Mutating an antibody Fv against a DUF2187 domain-containing protein

This site asks a binder to handle several kinds of chemistry at once. Acidic side chains, lysines and exposed aromatic and aliphatic groups lie close together, alongside backbone groups that need hydrogen-bond partners when buried. The target is a DUF2187 domain-containing protein, possibly a single domain of it. All structures and changes in binding described here come from calculation, not experiment.

Target sequence: MSEENREEKKKKFGFYHRKGEKIKVVFKDGKAVTGTLLWVPPYEVIIETEDGKELTIFKHAIKYVYVLD

Starting Fv: VH: EVQLVQSGGDLVQPGGSLRLSCAVSGFTISKYAITWVRQAPGRGLEWVSLIFPGGSTRYADSVKGRFTISRDNSKNTLYLQMNSLRVEDTAVYYCARFGDGKAWGNGLVYWGQGTLVTVSS VL: DIQMTQSPSALSASVGDRVTITCQASQDIDDQLNWYQQKPGKAPKLLIYDASTLHTGVPSRFSGGGSGTDFTFTISSLQPEDIATYYCHQVYSPAATFGQGTKVELK

Structure prediction before any mutation:
Amino acid sequence: MSEENREEKKKKFGFYHRKGEKIKVVFKDGKAVTGTLLWVPPYEVIIETEDGKELTIFKHAIKYVYVLD
Amino acid sequence: EVQLVQSGGDLVQPGGSLRLSCAVSGFTISKYAITWVRQAPGRGLEWVSLIFPGGSTRYADSVKGRFTISRDNSKNTLYLQMNSLRVEDTAVYYCARFGDGKAWGNGLVYWGQGTLVTVSS
Amino acid sequence: DIQMTQSPSALSASVGDRVTITCQASQDIDDQLNWYQQKPGKAPKLLIYDASTLHTGVPSRFSGGGSGTDFTFTISSLQPEDIATYYCHQVYSPAATFGQGTKVELK
């Protein structure tokens, strides 16, 4: 297992503890979406927006993520 | 003080319908995921259904198509509509909420008192 | 759905004994596992979340560990009030399934 893969796994593991929190996801194309982090399967991030939409976001489309108040 | 007060348990025949209620106080119902968990007499806990803050839902395979979780945010009340009831649905039904600080995932801290549903002919 | 298998189904132990219960998930659930205590006629009580974090007010004789698929729950020195049934509960996925339970009795 390469060091880069081990670091990537650690980032995904730490992100997982944000489940149940309101987050903002910023995509590589500059668009963004906010919602409650529901679930982080191996290749996706699943959020629920305030209006009840459940979004499946593929991790490789994400530039960065941060927690909202 | 967080409280979940349940009602609606009854004796019903197979094929019948019943609606369970869970009236909450001490928090806004749409801020947390809330779940239904059941326990057949002498048996273990079984997850039944969950509704997330924005209204999206999940169901156990054993109840899909027959049970509907819903809520009325203005009344701070959670519901479980149970249709096409079977003998194996006989259980004490609990509503439960996750702990403070997150909408879900940090454990079910607050539980209703449980309500018995008996399905028999 | 993720299957959760507890072992043993029941055990007998004496006051002061170390008690260990295991829980196995049918797939990797990271550390997204909770433990509950339930006494007859009562609703379950949360003891541990995130595999190893004690819920507020829970005695330190209770502990949990593991990640991935294999988890342990330990009572370091069994007390009479610990006689109960214990459940693991995965919250990795929204279909948050329980183990079948482990009944702990006095020998």
């Amino acid at each position: 297992m390469s060091e880069e893969n081990r670091e990537e796994k650690k980032k995904k593991f730490g992100f997982y503890h944000r489940k149940g929190e309101k987050i903002k996801v910023v995509f590589k194309d500059g668009k963004a979406v906010t919602g409650t982090l529901l679930w982080v399967p191996p290749y996706e991030v699943i959020i629920e927006t305030e209006d009840g939409k459940e979004l499946t976001i593929f991790k490789h489309a994400i530039k960065y993520v941060y927690v909202l108040d | 003080e967080v409280q979940l007060v349940q009602s609606g348990g009854d004796l019903v025949q197979p094929g019948g319908s019943l609606r369970l209620s869970c009236a909450v106080s001490g928090f806004t119902i749409s801020k947390y995921a809330i779940t239904w968990v059941r326990q057949a007499p002498g048996r273990g806990l079984e997850w039944v259904s969950l509704i997330f803050p924005g209204g999206s839902t999940r169901y156990a395979d054993s109840v899909k198509g027959r049970f509907t979780i819903s809520r009325d945010n203005s009344k701070n009340t959670l519901y479980l509509q149970m249709n096409s009831l079977r003998v194996e649905d006989t259980a004490v039904y609990y509503c439960a909420r996750f702990g403070d600080g997150k909408a879900w995932g940090n454990g079910l801290v607050y539980w209703g008192q449980g309500t018995l549903v008996t399905v028999s002919s | 759905d993720i299957q959760m298998t507890q072992s043993p189904s029941a055990l007998s132990a004496s006051v002061g004994d170390r008690v260990t219960i295991t829980c196995q998930a049918s797939q990797d659930i990271d550390d997204q596992l909770n433990w509950y205590q339930q006494k007859p006629g009562k609703a379950p009580k949360l003891l541990i979340y995130d595999a190893s974090t004690l819920h507020t007010g829970v005695p330190s004789r209770f502990s949990g560990g593991g990640s991935g698929t294999d988890f342990t729950f330990t009572i370091s020195s069994l007390q009479p009030e610990d006689i109960a049934t214990y459940y693991c509960h995965q919250v990795y996925s929204p279909a948050a399934t329980f183990g079948q339970g482990t009944k702990v009795e006095l020998k």

Numbering runs sequentially along each chain, and antibody residues are marked VH or VL. In the starting model, CDR-H2 meets target L38, E48 and E54, and CDR-H3 lies along target H17 to E21 and reaches L38. The VL loops face target Y16, H17, K19 and W39. Each design is made from, and compared with, the best design so far.

VL D50->T, in CDR-L2, leaves computed binding about the same. The aspartate rests against target H17, whereas threonine finds no lasting partner, and the VL Y92 backbone gains a hydrogen bond to target K19. The lost contact seems to be dispensable or compensated. The starting design is retained.

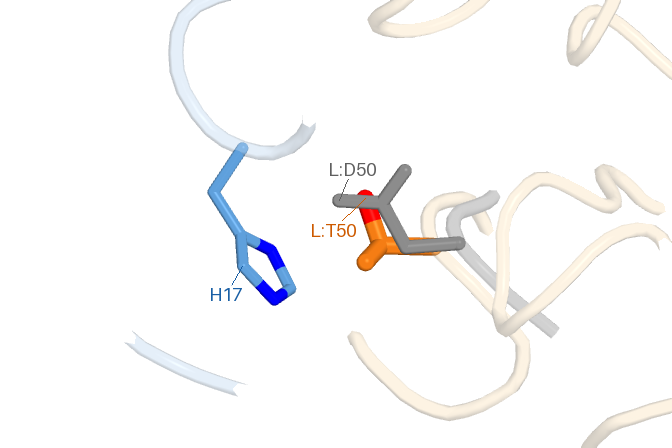
VL D50->T beside target H17, with the old side chain gray, the new one orange and target residues blue. Each close-up shows one of several predicted models, with close polar atoms joined by dashes; a bond that most other predictions lack is treated as absent in the text.

VH R58->Q, K102->I and A103->I together rank far worse and are dropped. The complex cannot be modelled reliably, so only the old contacts offer clues. VH R58 forms a salt bridge with target E54, while in CDR-H3, K102 and A103 hydrogen-bond to the backbone of target H17 and G20, respectively. Lost charges and branched side chains crowding that backbone could both contribute.

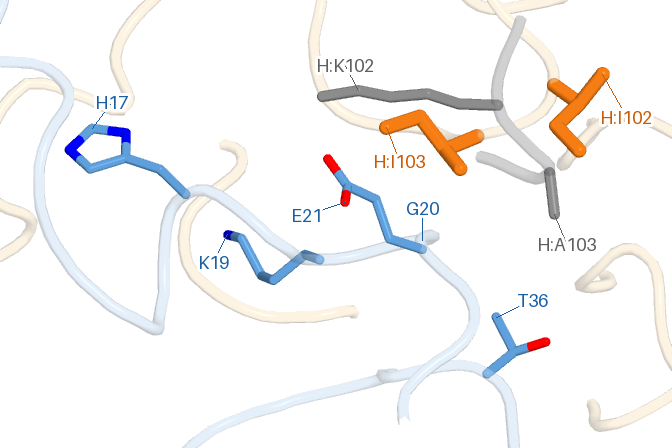
VH K102->I and A103->I with target H17, K19, G20, E21 and T36.

VL D30->R, in CDR-L1, is favored by the calculation. Aspartate only leans on target Y16, but arginine hydrogen-bonds to it and also reaches target F13. Its length and flat, cationic end plausibly suit these aromatic rings. Nearby, VL Y92 gains a hydrogen bond to the target V40 backbone. This becomes the best design so far.

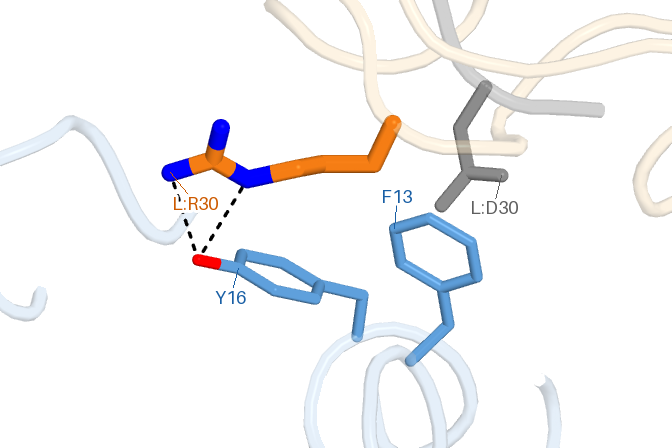
VL D30->R with target F13 and Y16.

With VH S56->L, in CDR-H2, predicted affinity is essentially unchanged. Serine's side-chain hydrogen bond to target E48 goes, the backbone bond stays, and leucine lies across target E48, G52 and E54. This looks like an even trade of polar bonding for packing, although VL R30 also shifts away from target F13. The mutation is not kept.

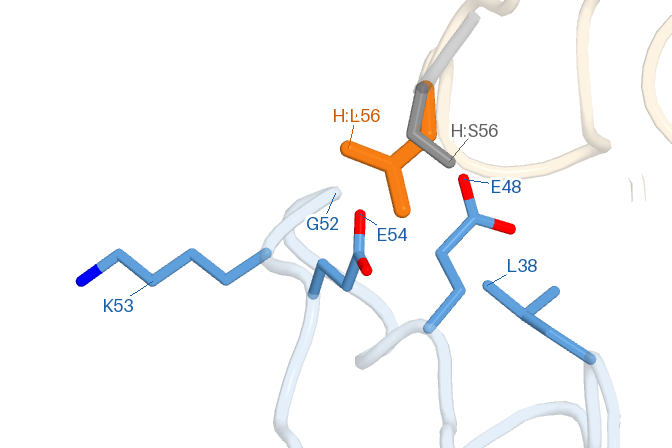
VH S56->L with target L38, E48, G52 and E54.

VH P53->Y is expected to reduce affinity and is set aside. This CDR-H2 proline only grazes target E48, whereas tyrosine contacts and hydrogen-bonds to target T36. However, CDR-L1 loses contacts with target F13 and H17. Replacing the rigid proline with a bulky ring may shift the whole Fv, costing more than the local gain.

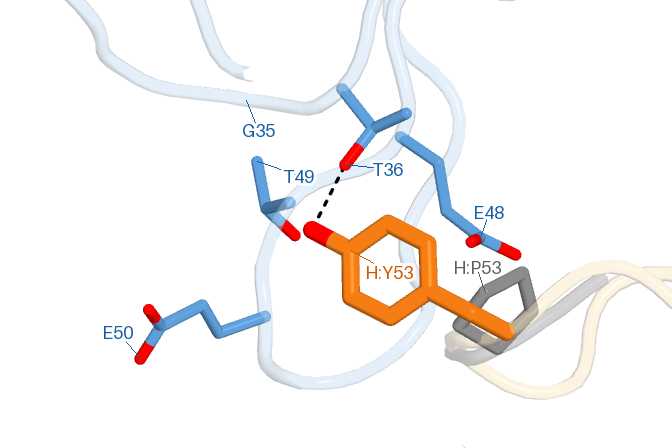
VH P53->Y with target T36, E48, T49 and E50.

Combining VL D31->P, Y92->F and S93->L makes the modelled interaction much weaker. Proline gives up the aspartate's hydrogen bond to target H17 and its contact with F13. In CDR-L3, phenylalanine loses the tyrosine's contact with target W39 and its bond to the V40 backbone, instead bonding to K19 through its own backbone. Leucine touches W39 as serine does. The lost polar groups are likely suspects, and none of the mutations is kept.

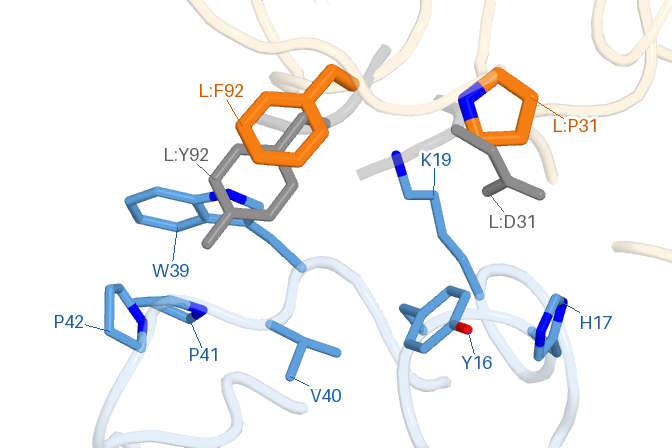
VL Y92->F and D31->P with target Y16, H17, K19, W39 and V40.

Computed binding goes up with VH G54->Y, S56->L and R58->K plus VL S93->N. VH Y54 keeps glycine's backbone bond to target E48 and adds a ring against E48, T49 and E50. VH L56 covers target E48 and E54, VH K58 preserves the salt bridge to E54, and VL N93 stays against target W39. Broader packing by CDR-H2 may explain the gain, though no single mutation can be credited. All four are carried forward.

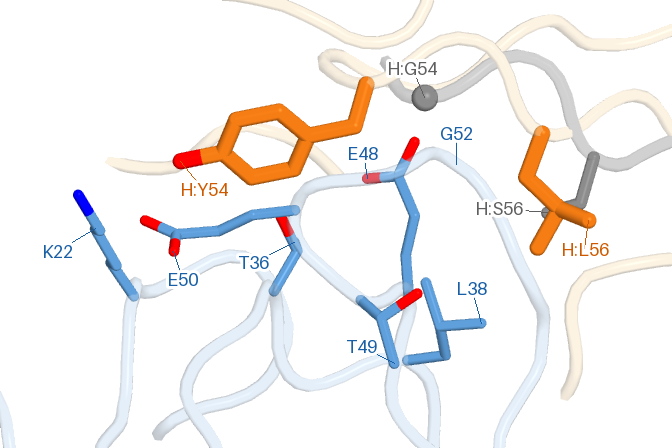
VH G54->Y and S56->L with target K22, E48, T49 and E50.

The calculation strongly disfavors VH F52->Y and Y54->S with VL Y92->F, and gives no dependable structure. Beforehand, VH F52 sits against target L38 and E48, VH Y54 spans E48 to E50, and VL Y92 meets W39. Serine cannot cover what a ring covers, and a hydroxyl added near L38 may lack a partner. The set is discarded.

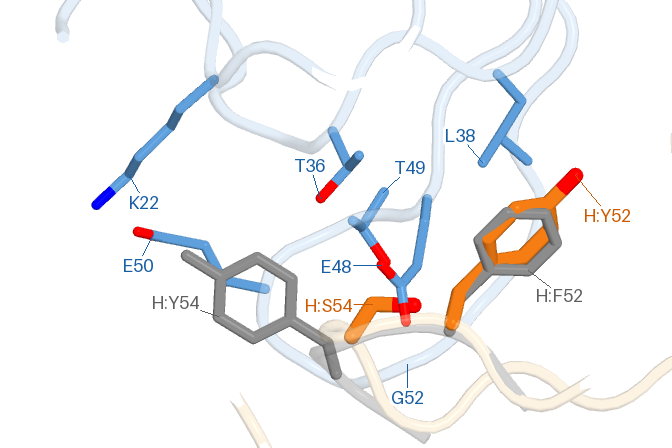
VH Y54->S and F52->Y laid onto the earlier design's pose, with target L38, E48, T49 and E50.

VH F52->E, Y54->K and L56->V with VL P94->M rank far worse and are not adopted. Again the placement of the Fv is uncertain. Glutamate would put a negative charge where phenylalanine touches target L38 and the acidic E48. The other mutations alter side chains that cover target E48 to E50, E54 and W39, so several costs may add up.

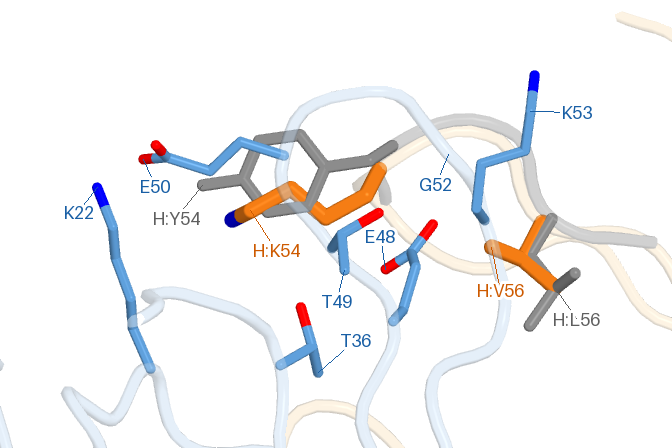
VH Y54->K and L56->V laid onto the earlier design's pose, with target E48, T49, E50 and G52.

VH I29->F with VL D28->E and A96->P is expected to enhance affinity. These positions, in CDR-H1, CDR-L1 and CDR-L3, have no persistent target contact before or after, so contacts do not explain the result. An effect on loop shape is possible. This is now the best design so far, and its model also shows VH Y54 hydrogen-bonding to target K22.

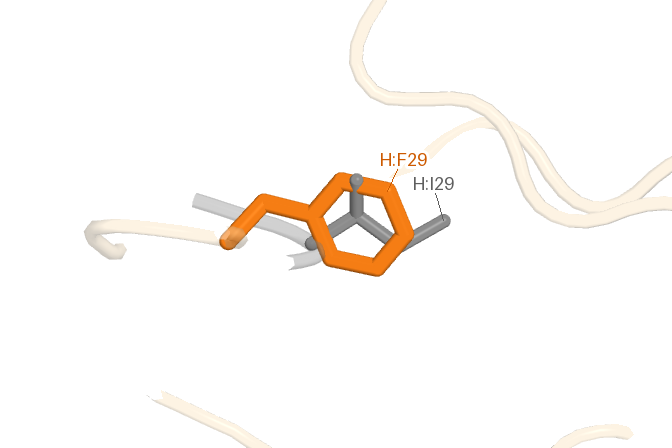
VH I29->F, with no target residue close enough to be drawn.

VH G55->N makes no appreciable difference to computed binding. Both residues hydrogen-bond to target E48 through the CDR-H2 backbone, and the new side chain adds no contact. Asparagine can often adopt glycine-like backbone angles, which may explain the tolerance. Glycine stays.

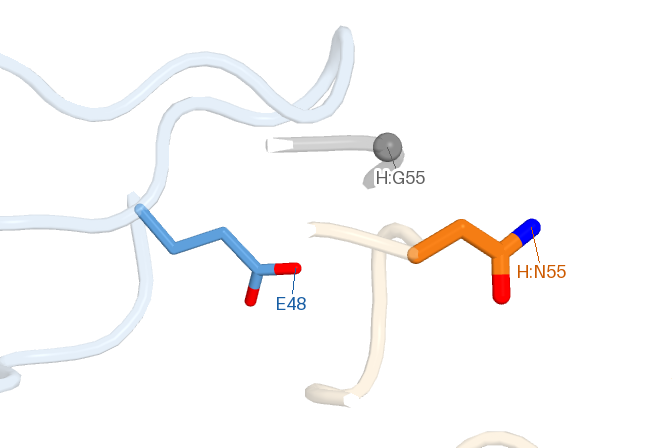
VH G55->N beside target E48.

For VH Y54->R, K102->E and W104->E with VL Q32->I, computed binding falls sharply, and no trustworthy complex emerges. VH W104 normally lies against target K19 and L38 and bonds to the L38 backbone, a role glutamate is poorly suited to fill. VH E102 would bring like charge near target E21, VL I32 cannot keep glutamine's bond to target K19, and VH position 54 loses its ring. None is retained.

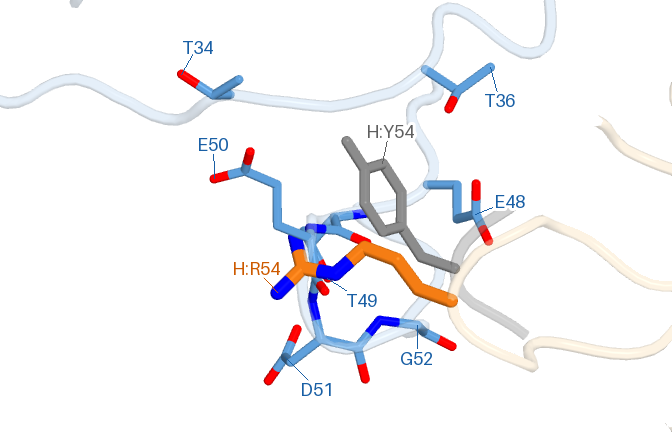
VH Y54->R laid onto the earlier design's pose, with target E48, T49, E50 and D51.

A large drop in predicted affinity follows VH L56->Q, A103->Q and W104->F with VL V91->S. VH Q56 and VL S91 keep the old contacts, and VH Q103 gains a hydrogen bond to target T36. VH F104 still touches target K19 and L38 and bonds backbone to backbone with G20, but lacks the indole NH to bond to L38. That loss may matter, as may VH Y54 slipping from target K22 and T49. The design is dropped.

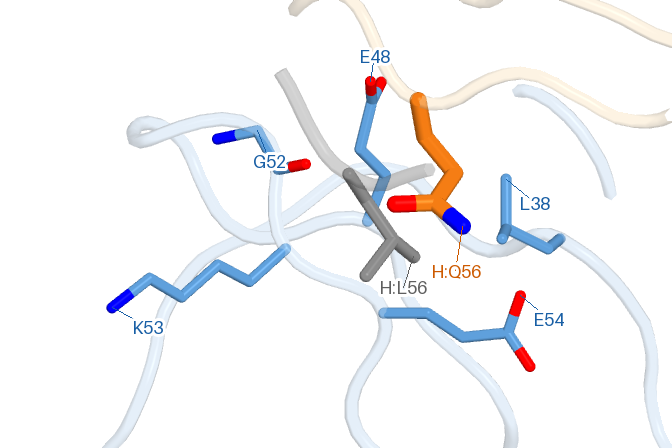
VH L56->Q with target L38, E48, G52 and E54.

VH A103->T with VL Y92->F and N93->S is strongly disfavored by the calculation and is left behind. Both VL positions remain against target W39, and threonine adds a bond to the target G20 backbone and contact with T36. The local contacts therefore explain little. VH Y54 again loses target K22 and T49, perhaps because a larger residue at VH 103 displaces the neighboring loop.

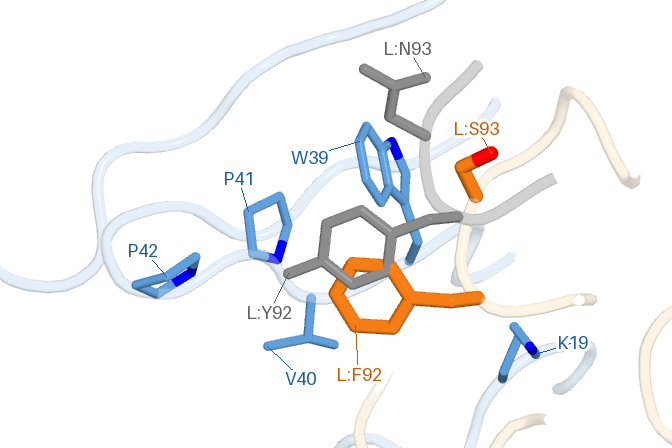
VL Y92->F and N93->S with target K19, W39, V40 and P41.

VH P53->I, Y54->L and G55->L give a much weaker modelled interaction. Isoleucine, like proline, only skims target T36 and E48. VH L54 keeps its backbone bond to target E48 and touches E50, but loses K22 and T49, while VH L55 gives up its backbone bond to E48. Replacing both proline and glycine probably distorts this turn. The mutations are not kept.

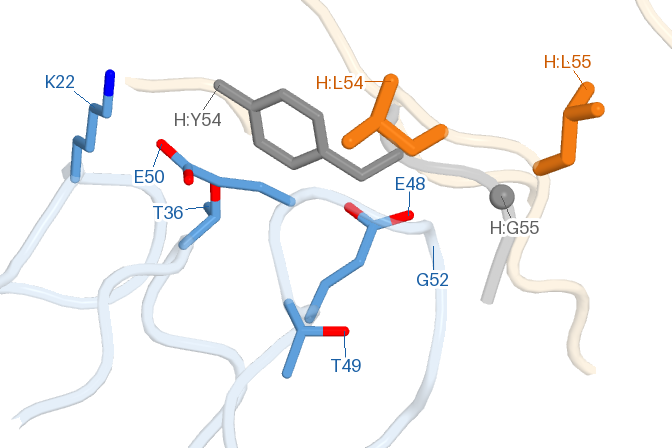
VH Y54->L and G55->L with target K22, E48, T49 and E50.

VH L56->Q and W104->Y with VL Q32->F rank far below the best design so far, which stands. VH Q56 retains leucine's contacts, and VH Y104 still bonds to the target L38 backbone while also touching G20. VL F32 contacts target Y16 and K19 but cannot make glutamine's hydrogen bond to K19, and VL R30 loses its bond to the target V40 backbone. Disturbance of CDR-L1 is one possible cause.

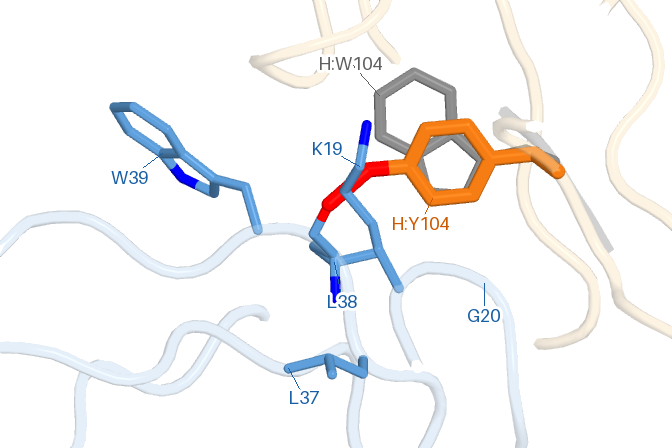
VH W104->Y with target K19, G20, L38 and W39.

With VH P53->Y and VL Y92->V, N93->S and P94->K, computed binding goes down steeply and the binding mode is unresolved. All three VL positions normally rest against target W39, so removing the tyrosine and proline rings probably undoes that packing. VH P53->Y is already disfavored alone in an earlier design. The set is not carried forward.

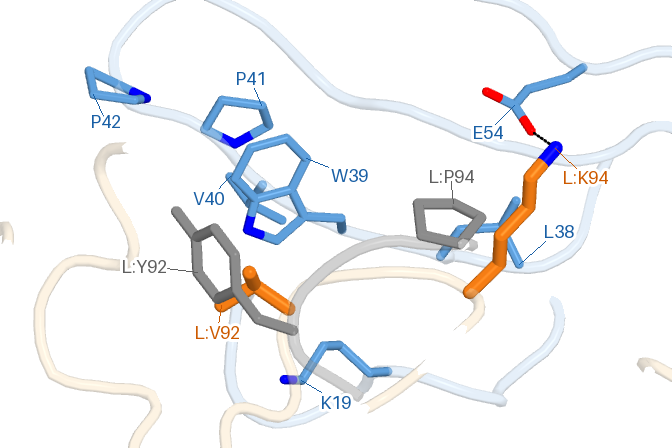
VL Y92->V and P94->K with target L38, W39, V40 and E54.

The best design overall carries VH I29->F, G54->Y, S56->L and R58->K, and VL D28->E, D30->R, S93->N and A96->P. It ranks far better than the start, and its interface is predicted with confidence.

Final Fv: VH: EVQLVQSGGDLVQPGGSLRLSCAVSGFTFSKYAITWVRQAPGRGLEWVSLIFPYGLTKYADSVKGRFTISRDNSKNTLYLQMNSLRVEDTAVYYCARFGDGKAWGNGLVYWGQGTLVTVSS VL: DIQMTQSPSALSASVGDRVTITCQASQEIRDQLNWYQQKPGKAPKLLIYDASTLHTGVPSRFSGGGSGTDFTFTISSLQPEDIATYYCHQVYNPAPTFGQGTKVELK

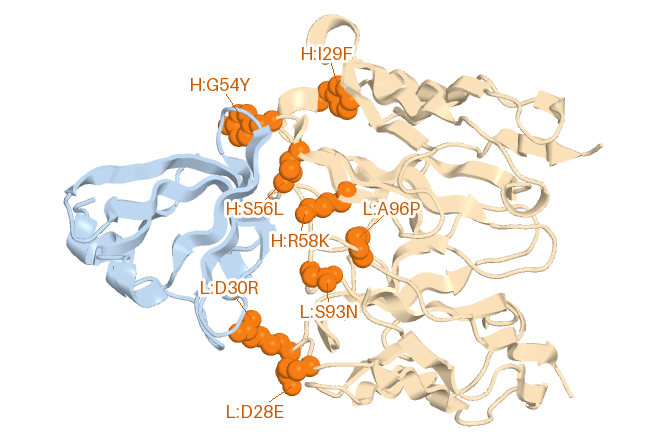
The whole final complex, with the target pale blue, the Fv pale orange and side chains that differ from the start as orange spheres.

The predictions favor a binder that grips target E48 with the backbone of VH 54 to 56 and covers the surrounding surface with aromatic rings at VH 52 and 54. VH 56 accepts serine or leucine, and a positive residue at VH 58 pairs with target E54. Along target H17 to E21 and L38, the favored CDR-H3 has lysine at VH 102, a small residue at 103 and tryptophan at 104. On VL, arginine at 30 is preferred to aspartate beside target Y16, despite lying near target K59 in the final model. Hydrogen-bonding side chains at VL 31 and 32 meet target H17 and K19, and VL Y92, N93 and P94 cover target W39.

The calculations argue against bulk at VH 53 or 103, acids at VH 52, 102 or 104, and removing the hydroxyl of VL Y92 or the ring of VH Y54. Except for VH P53->Y, these warnings come from combined mutations, so each is tentative on its own.